Side-chain swaps in a minibinder against SAV1055

A phenylalanine sits on a loop of SAV1055, an uncharacterized protein from Staphylococcus aureus, its oily ring set among acidic neighbours. That loop and a nearby helix formed most of the site for an 86-residue minibinder.

Target sequence: MSRKTYEKIANINGMFNMLEQQIIHSQDMAHFRSEFFYVNHEHRENYEALLIYYKNSIDNPIVDGACYILALPEIFNSVDVFESELPFSWVYDENGITETMKSLSIPLQYLVAAALEVTDVNIFKPSGFTMGMNNWNIAQMRIFWQYTAIIRKEAL

Starting binder: KKKKLKDKKEAEDAAQDYQDALDDYQDDPSDDTEKDLKKAGDNLLDAAKDNGLDNLVNKLFDDGFTPFQIAMVIYKQVKFLLKKNQ

Modelled complex:
């Protein structure tokens, strides 16, 4: 096995081991959420506030995952989050993609778009998933992987 | 305009006091710091209602949350509005 092949396998294994442990040890939602990857304490605080605001819909894993992304400080600080019926209601309207969405860094636009694509809402061509996978750095990949664990935890 | 700045100052002061109490509680979770945080939270809710957030506060009470939990949400909304109005 070449050094490059081993390093690639080790990086993949290390990244997914954390997510697997979260699913295995997710006896209750508070413990599950306490083990998430957060970019900083503000991300976690924002997410906790969104859990409260969206209490009546957070049992839907799609809403839960959307709140996790919405909680990212750059997004949370740019959006009037407590005026939205759904976590991503602000992304587009009858006039297309909003100025608020356009104000985000490009990698975060791809994250938001990829999350919408899970619900069969397609706002980018090529897709946010396609563009994200070609452009996300490791921290952004960890956000996306954590997001996938949130939306799939109950199905797995 | 002068009246609007006064309302903004009330919200800003309450949010700062809440932030200080939250920092103290996170550093040393005790009955005393919890009591201080609850009091700062109640004051923040009062200031928020004076600043157009009564509907949000009422929604969260209707959902069954305590003042302690509601303050966590209101703090974030007040911080957003203070930044937006600069």
């Amino acid at each position: 096995m070449s050094r490059k092949t081993y390093e690639k396998i080790a990086n993949i294994n290390g990244m997914f081991n954390m997510l697997e442990q979260q699913i295995i040890h997710s006896q209750d939602m508070a413990h599950f959420r306490s083990e998430f990857f957060y970019v900083n304490h503000e991300h976690r605080e924002n997410y906790e506030a969104l859990l409260i605001y969206y209490k009546n819909s957070i049992d839907n894993p799609i809403v839960d995952g959307a709140c996790y992304i919405l909680a990212l400080p750059e997004i949370f600080n740019s959006v009037d989050v407590f005026e939205s019926e759904l976590p991503f209601s602000w992304v587009y309207d009858e006039n297309g993609i909003t100025e608020t969405m356009k104000s985000l860094s490009i990698p975060l636009q791809y994250l938001v778009a990829a999350a919408l694509e899970v619900t069969d809402v397609n706002i980018f061509k090529p897709s946010g998933f396609t563009m994200g996978m070609n452009n996300w750095n490791i921290a952004q990949m960890r956000i996306f992987w954590q997001y996938t664990a949130i939306i799939r935890k109950e199905a797995l | 305009k002068k009246k609007k700045l006064k309302d903004k100052k009330e919200a800003e002061d309450a949010a700062q006091d809440y932030q200080d109490a939250l920092d103290d509680y996170q550093d040393d979770p005790s009955d005393d710091t919890e009591k201080d945080l609850k009091k700062a939270g109640d004051n923040l809710l009062d200031a928020a209602k004076d600043n157009g957030l009564d509907n949000l506060v009422n929604k969260l009470f209707d959902d069954g949350f305590t003042p302690f939990q509601i303050a966590m949400v209101i703090y974030k909304q007040v911080k957003f509005l203070l930044k937006k109005n600069q």

All structures and outcomes here were computed rather than measured, and real binding may differ.

The phenylalanine, Phe82, made a hydrophobic patch with the target's Ala49, Ile52 and Tyr53, bordered by the charges of Glu45, Lys55 and Asp80. The binder met it mainly with helices 3 and 4 and the loop between them. Each round applied swaps to the incumbent, the best design so far, and they were carried forward only if the variant replaced it.

Round 1 combined Q26Y, F65T, V73D and Q77V. The binder's Gln26 in helix 1 had hydrogen-bonded to target Glu45, and its loop residue Phe65 had rested on Ile52 and Lys55. In helix 4, Val73 had touched target Ala49, Ile52 and Phe82, while Gln77 had bonded to Asp80 and lain against Phe82. Predicted affinity diminished greatly versus the incumbent. No reliable pose emerged. Burying an aspartate in the hydrophobic patch was one plausible cost among several.

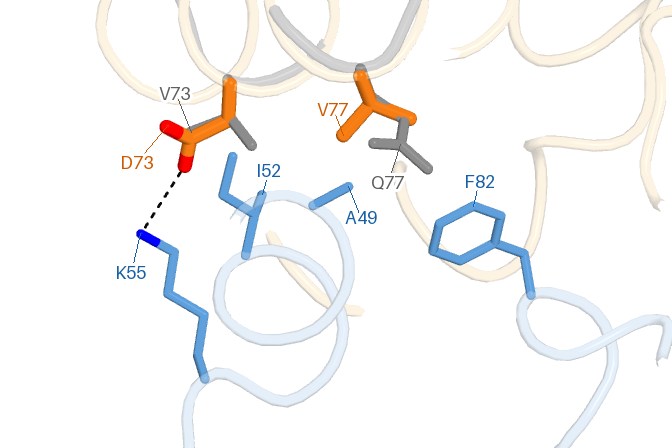
V73D and Q77V near target Ala49, Ile52, Lys55 and Phe82, with the old binder overlaid on the new pose, old side chains gray, new ones orange and target residues blue. Throughout, dashed lines are the polar contacts of just the one model drawn; some don't hold up in repeat predictions, and the text doesn't count them.

Round 2 made Q69T, V73I, K76T and Q77V, all in helix 4. Besides revisiting Val73 and Gln77, it replaced Gln69, which had grazed target Ile52, and Lys76, which had formed a salt bridge with target Glu45, bonded to Asn46 and leaned on Phe76 and Phe82. The predicted change in binding was a large decrease. The binder could not be placed with confidence. Threonine has neither lysine's reach nor its charge, which may have contributed.

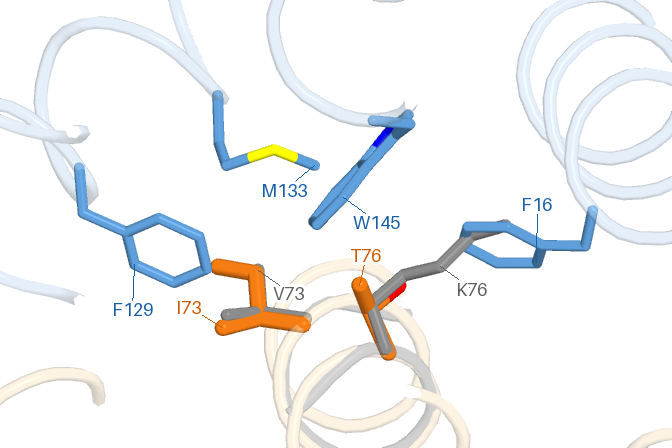
K76T and V73I, with the old binder overlaid on the new pose, near target Phe16, Phe129, Met133 and Trp145.

Round 3 tried K39D, K49M and M72F. Both helix 2 lysines had lacked a steady partner, while Met72 in helix 4 had touched target Ile52. Modelled affinity went down. Phe72 lay against target Glu45, Glu48 and Ala49, and the binder's Lys76 shifted its packing from Glu45 to Ala49. These contacts did not reveal which swap was costly.

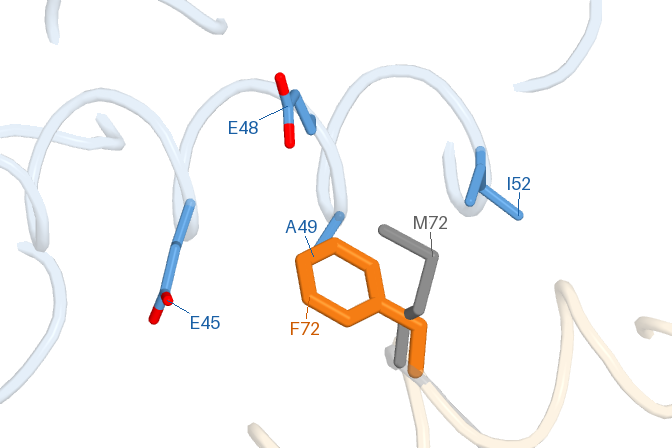
M72F beside target Glu45, Glu48, Ala49 and Ile52.

Round 4 made only K83Y, at a helix 4 position with no lasting target contact. Predicted affinity probably diminished, and the incumbent stayed. The tyrosine found no steady partner either, although the binder's Lys1 and Lys84 gained hydrogen bonds to the target backbone. The contacts offered no explanation.

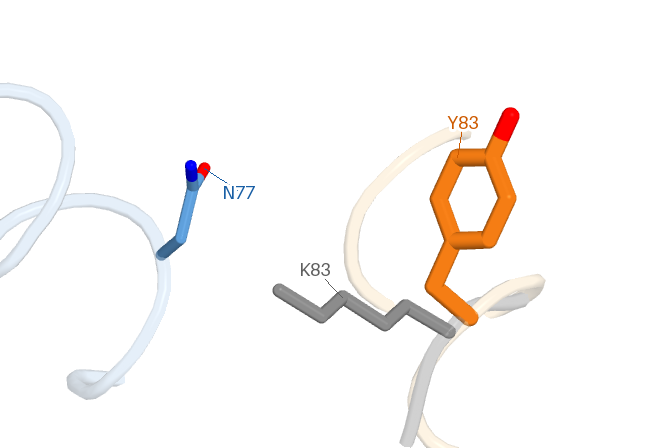
K83Y near target Asn77.

Round 5 tested Q77I alone, replacing the glutamine that had engaged target Asp80 and Phe82. The computed change in binding was a large decrease. No dependable pose remained. Isoleucine can cover an aromatic ring but cannot hydrogen-bond to a carboxylate, so the glutamine's amide, or its slender shape near the backbone, probably mattered.

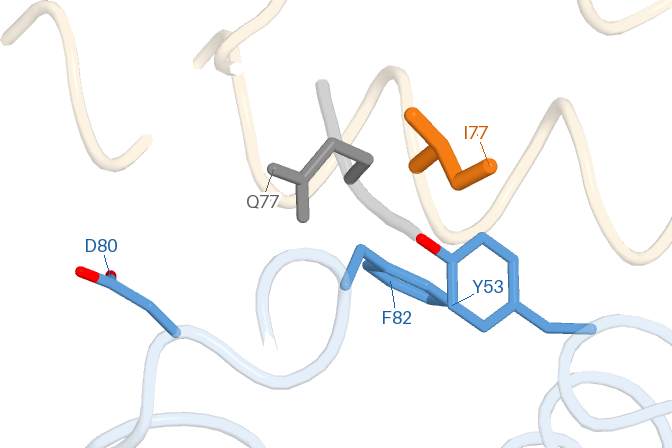
Q77I with target Tyr53, Asp80 and Phe82.

Round 6 brought K59M, M72I and F80Y. Lys59 in helix 3 had lain along target Tyr53 and bonded to its backbone. In helix 4, Met72 had touched target Ile52, and Phe80 had covered Asn77, Val79 and Asp80. Expected affinity went down. Met59 kept the packing without the bond, Ile72 touched target Ala49 and Ile52, and Tyr80 no longer reached Asn77. The binder's Lys76 also lost packing against Glu45 and Phe82, so several small losses may have added up.

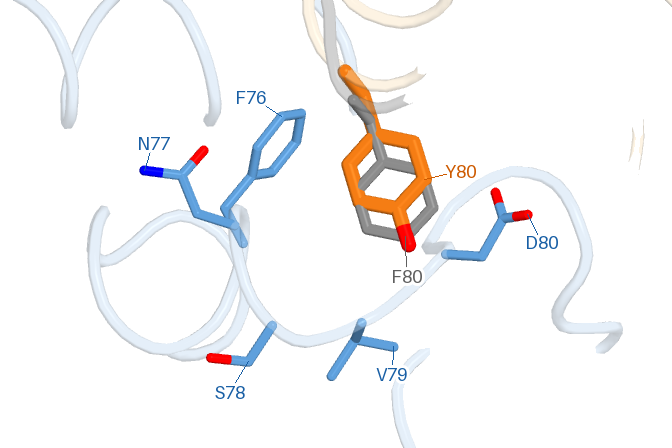
F80Y beside target residues Phe76 through Asp80.

Round 7 combined L56M, M72W, V73Q and K76H. Leu56 in helix 3 had touched target Tyr53 and Phe82, Met72 and Val73 had shared target Ile52, and Lys76 had paired with Glu45. Predicted affinity fell far below the incumbent's. The pose was uncertain, but a polar group on the hydrophobic patch and removal of the salt-bridging lysine were both plausible causes.

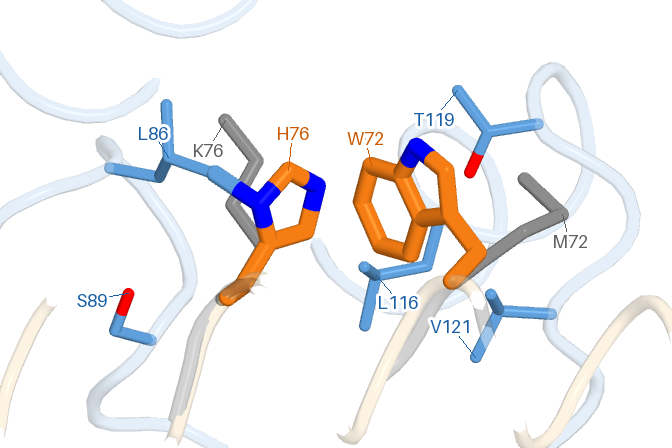
K76H and M72W, with the old binder overlaid on the new pose, near target Leu86, Ser89, Leu116, Thr119 and Val121.

Round 8 made the single swap F65N, where the binder's loop had rested on target Ile52 and Lys55. The predicted change in binding was an increase, and this variant became the incumbent. Asn65 kept the Ile52 contact and gave up Lys55. Since no contact was gained, the benefit may have lain in the loop itself, as asparagine often suits turns and tolerates water well.

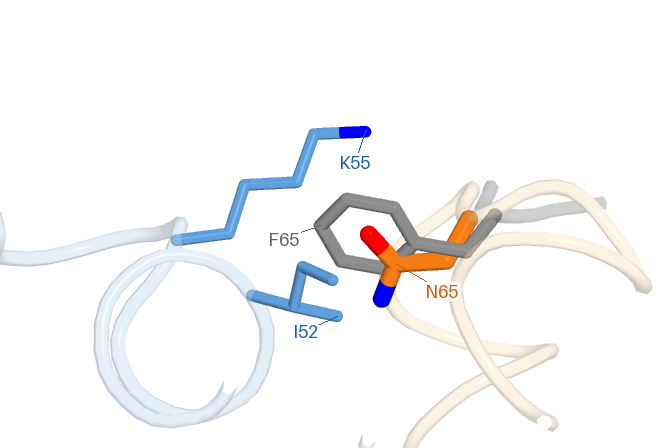
F65N beside target Ile52 and Lys55.

Round 9 tried K59Y, N65V, V73W and Q77Y. The old residues had touched, respectively, target Tyr53, Ile52, the middle of the hydrophobic patch, and Asp80 with Phe82. Modelled affinity went sharply down. No convincing placement was found, perhaps because large rings could not fit where valine and glutamine had sat.

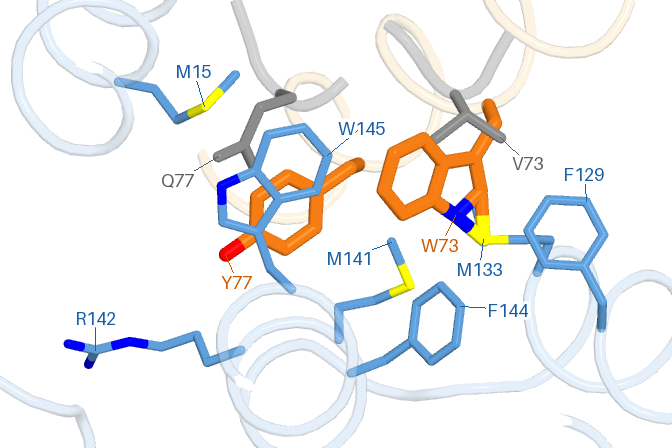
V73W and Q77Y, with the old binder overlaid on the new pose, near target residues including Phe129, Met133, Phe144 and Trp145.

Round 10 made K2L, D63Q and M72F. Lys2, near the binder's amino terminus, had no steady partner, Asp63 in helix 3 had bonded to target Asn56, and Met72 had touched Ile52. Predicted affinity improved slightly over the incumbent, and all three swaps were kept. Leu2 brushed target Asp80, Gln63 bonded to the backbone of Tyr53 and through its own backbone to Lys55, and Phe72 spread over Glu45, Glu48 and Ala49. The binder's Lys59 moved its bond to the Tyr53 side chain. The new bonds or broader packing may have helped, but M72F had also appeared in the losing round 3 and could not be credited alone.

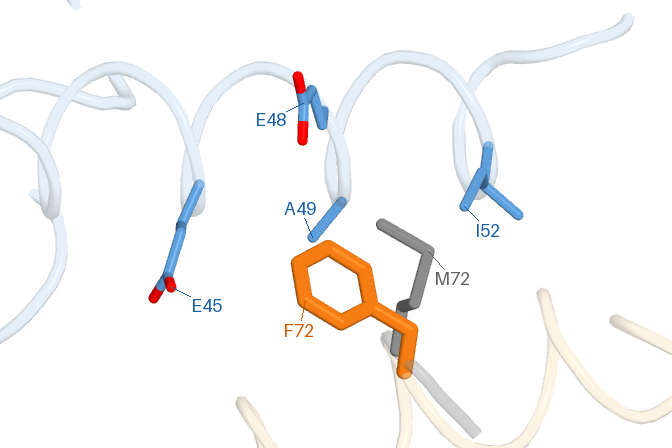
M72F with target Glu45, Glu48, Ala49 and Ile52.

Round 11 introduced K3I, L22Y, S30T and N55D. Lys3 had only brushed target Glu83, while Leu22 in helix 1, Ser30 in a loop and Asn55 in helix 3 had made no lasting contact. The computed change in binding was a slight increase, giving a new incumbent. Ile3 still brushed target Glu83 and Tyr22 just reached Glu45, too little to explain the gain.

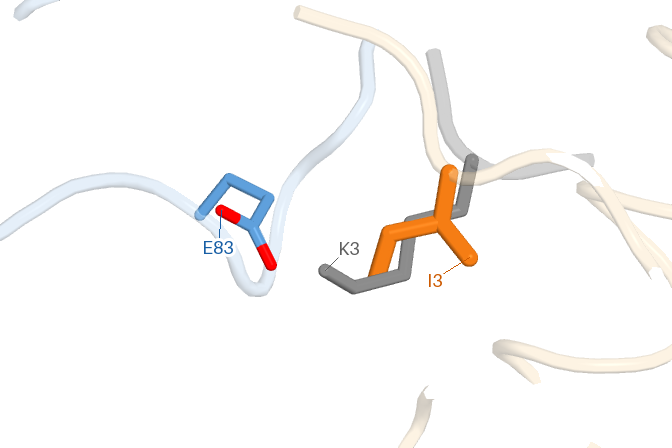
K3I near target Glu83.

Round 12 tested N65Q, lengthening the loop residue that touched target Ile52 by one methylene. Expected affinity went down. Gln65 kept that packing and added a bond to the Ile52 backbone, but the binder's Gly64 lost its backbone bond to target Lys55. The longer side chain may have gained its bond at the expense of the loop's shape.

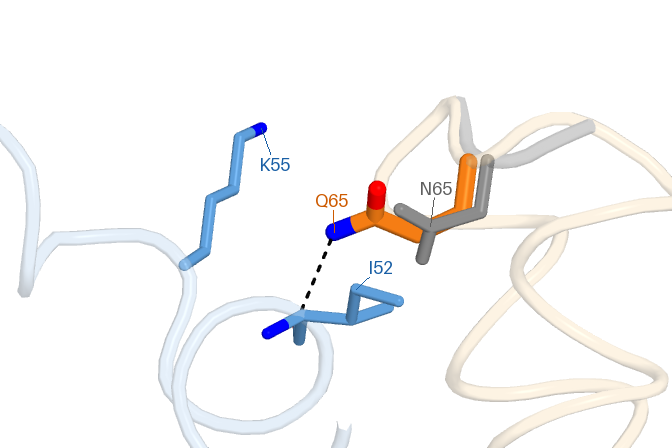
N65Q beside target Ile52 and Lys55.

Round 13 combined Q63N, Q69I and V73Y. Gln63 had bonded to target Tyr53 and Lys55, Gln69 by now rested on Ile52, and Val73 had sat among Ala49, Ile52 and Phe82. Predicted affinity diminished greatly against the incumbent. With no trustworthy pose, crowding by tyrosine in valine's small space was only a reasonable guess.

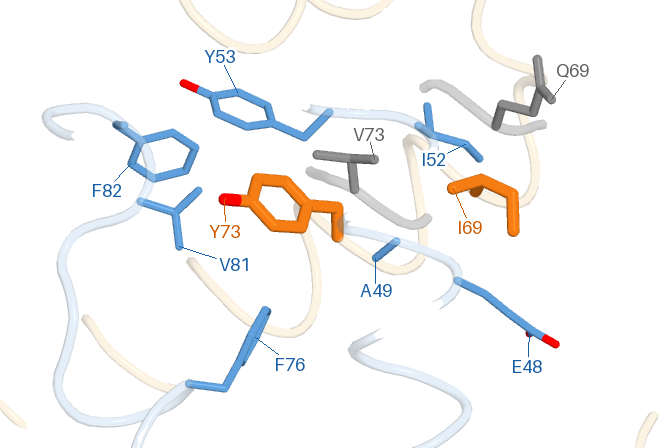
V73Y and Q69I with target residues including Ala49, Ile52, Tyr53 and Phe82.

Round 14 made E10Q, K39D and I70V in helices 1, 2 and 4, where none of the old residues had steadily touched the target. Predicted binding showed essentially no change, so the incumbent remained. The new residues also stayed clear of the interface, which probably explained their small effect.

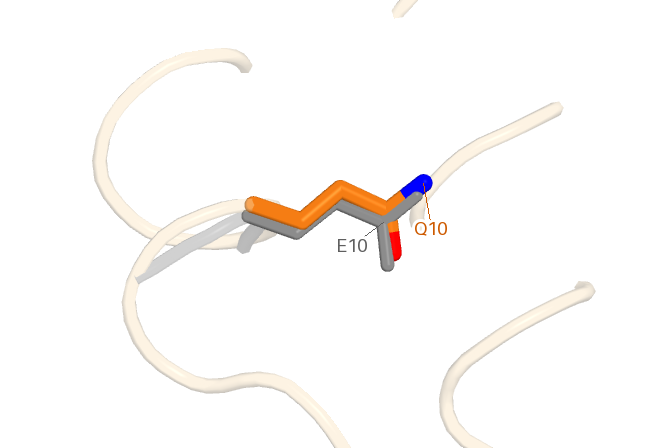
E10Q, with no target residue close enough to draw.

Round 15 tried F80H alone, replacing the ring that covered target Asn77, Val79 and Asp80. Modelled affinity went down. His80 bonded to target Asp80 but lost the packing, and the binder's Gln77 lost its own bond to that aspartate. The new polar contact apparently did not repay those losses.

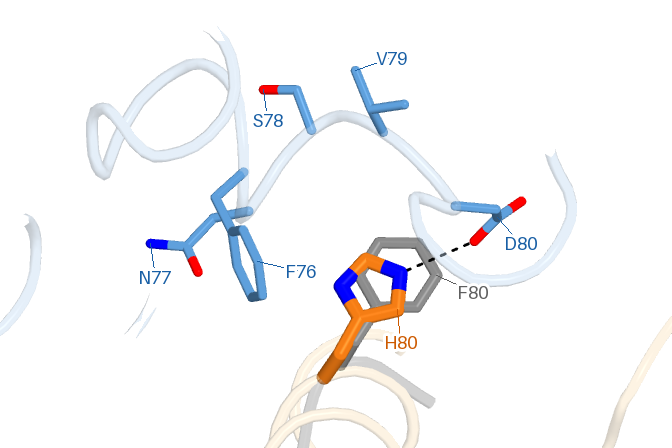
F80H beside target residues Phe76 through Asp80.

Round 16 made Y22L, A47V, Q63D and F72M. Tyr22 had grazed target Glu45, Ala47 in helix 2 had no steady partner, Gln63 had bonded to target Tyr53 and Lys55, and Phe72 had covered Glu45, Glu48 and Ala49. Predicted affinity diminished versus the incumbent. Asp63 formed a salt bridge with target Lys55 and Met72 touched Glu48 and Ile52, but the binder's Lys59 and Gly64 lost their bonds to Tyr53 and Lys55. That network may have been worth more than the salt bridge and the bonds its Gln26 gained to target His41 and Glu45.

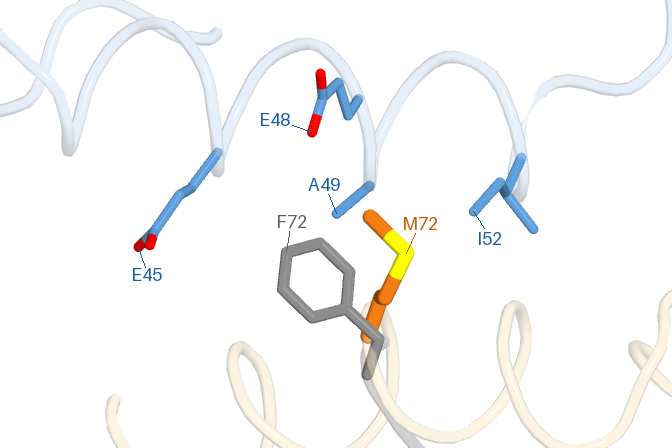
F72M with target Glu45, Glu48, Ala49 and Ile52.

Round 17 tried Q69V, Q77W and K83Y in helix 4. Gln69 had touched target Ile52, Gln77 had engaged Asp80 and Phe82, and Lys83 had no steady partner. The predicted change in binding was a large decrease. Val69 still touched target Ile52, Tyr83 reached Asn77, and Trp77 lay against Phe76 and Val81 with no bond to Asp80. The binder's Val73 lost Phe82 and its Asn65 lost Ile52, suggesting that added bulk had displaced the central packing.

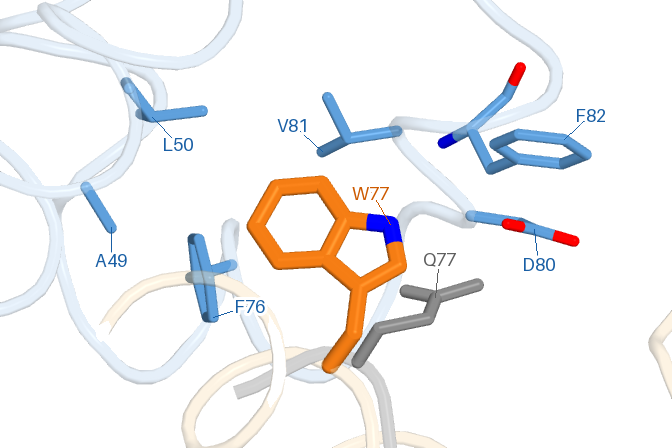
Q77W with target residues including Phe76, Asp80, Val81 and Phe82.

The best design overall came from round 11 and carried K2L, K3I, L22Y, S30T, N55D, D63Q, F65N and M72F. Its predicted binding was far better than the start's, and its interface was modelled with confidence.

Final binder: KLIKLKDKKEAEDAAQDYQDAYDDYQDDPTDDTEKDLKKAGDNLLDAAKDNGLDDLVNKLFDQGNTPFQIAFVIYKQVKFLLKKNQ

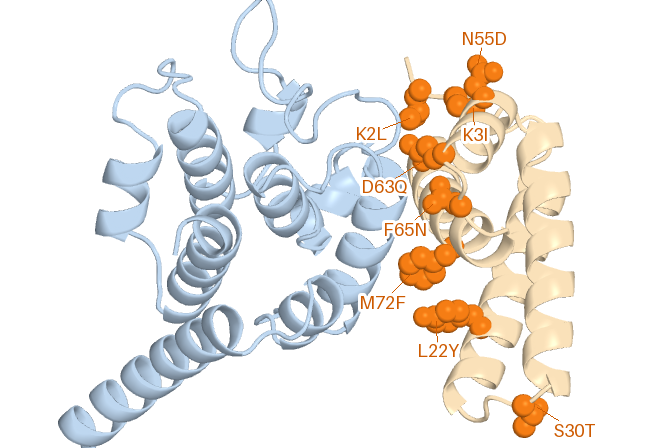
The final complex, with the target pale blue, the binder pale orange and side chains that differ from the start as orange spheres.

The predictions favored a binder with a compact hydrophobic centre: Leu56 and Leu60 on target Tyr53, and a small Val73 among Ala49, Ile52 and Phe82. Around it they favored long polar side chains, with Lys76 reaching target Glu45 and Asn46, Gln77 reaching Asp80, and Lys59 and Gln63 bonding to Tyr53. Single swaps supported glutamine over isoleucine at binder position 77, phenylalanine over histidine at 80, and asparagine over phenylalanine or glutamine at 65, while Gln63 and Phe72 had support only in combination. The changes to avoid were hydrophobic or aromatic replacements for Gln77 and, on the weaker evidence of grouped swaps, bulky or polar residues at 73 and the loss of Lys76.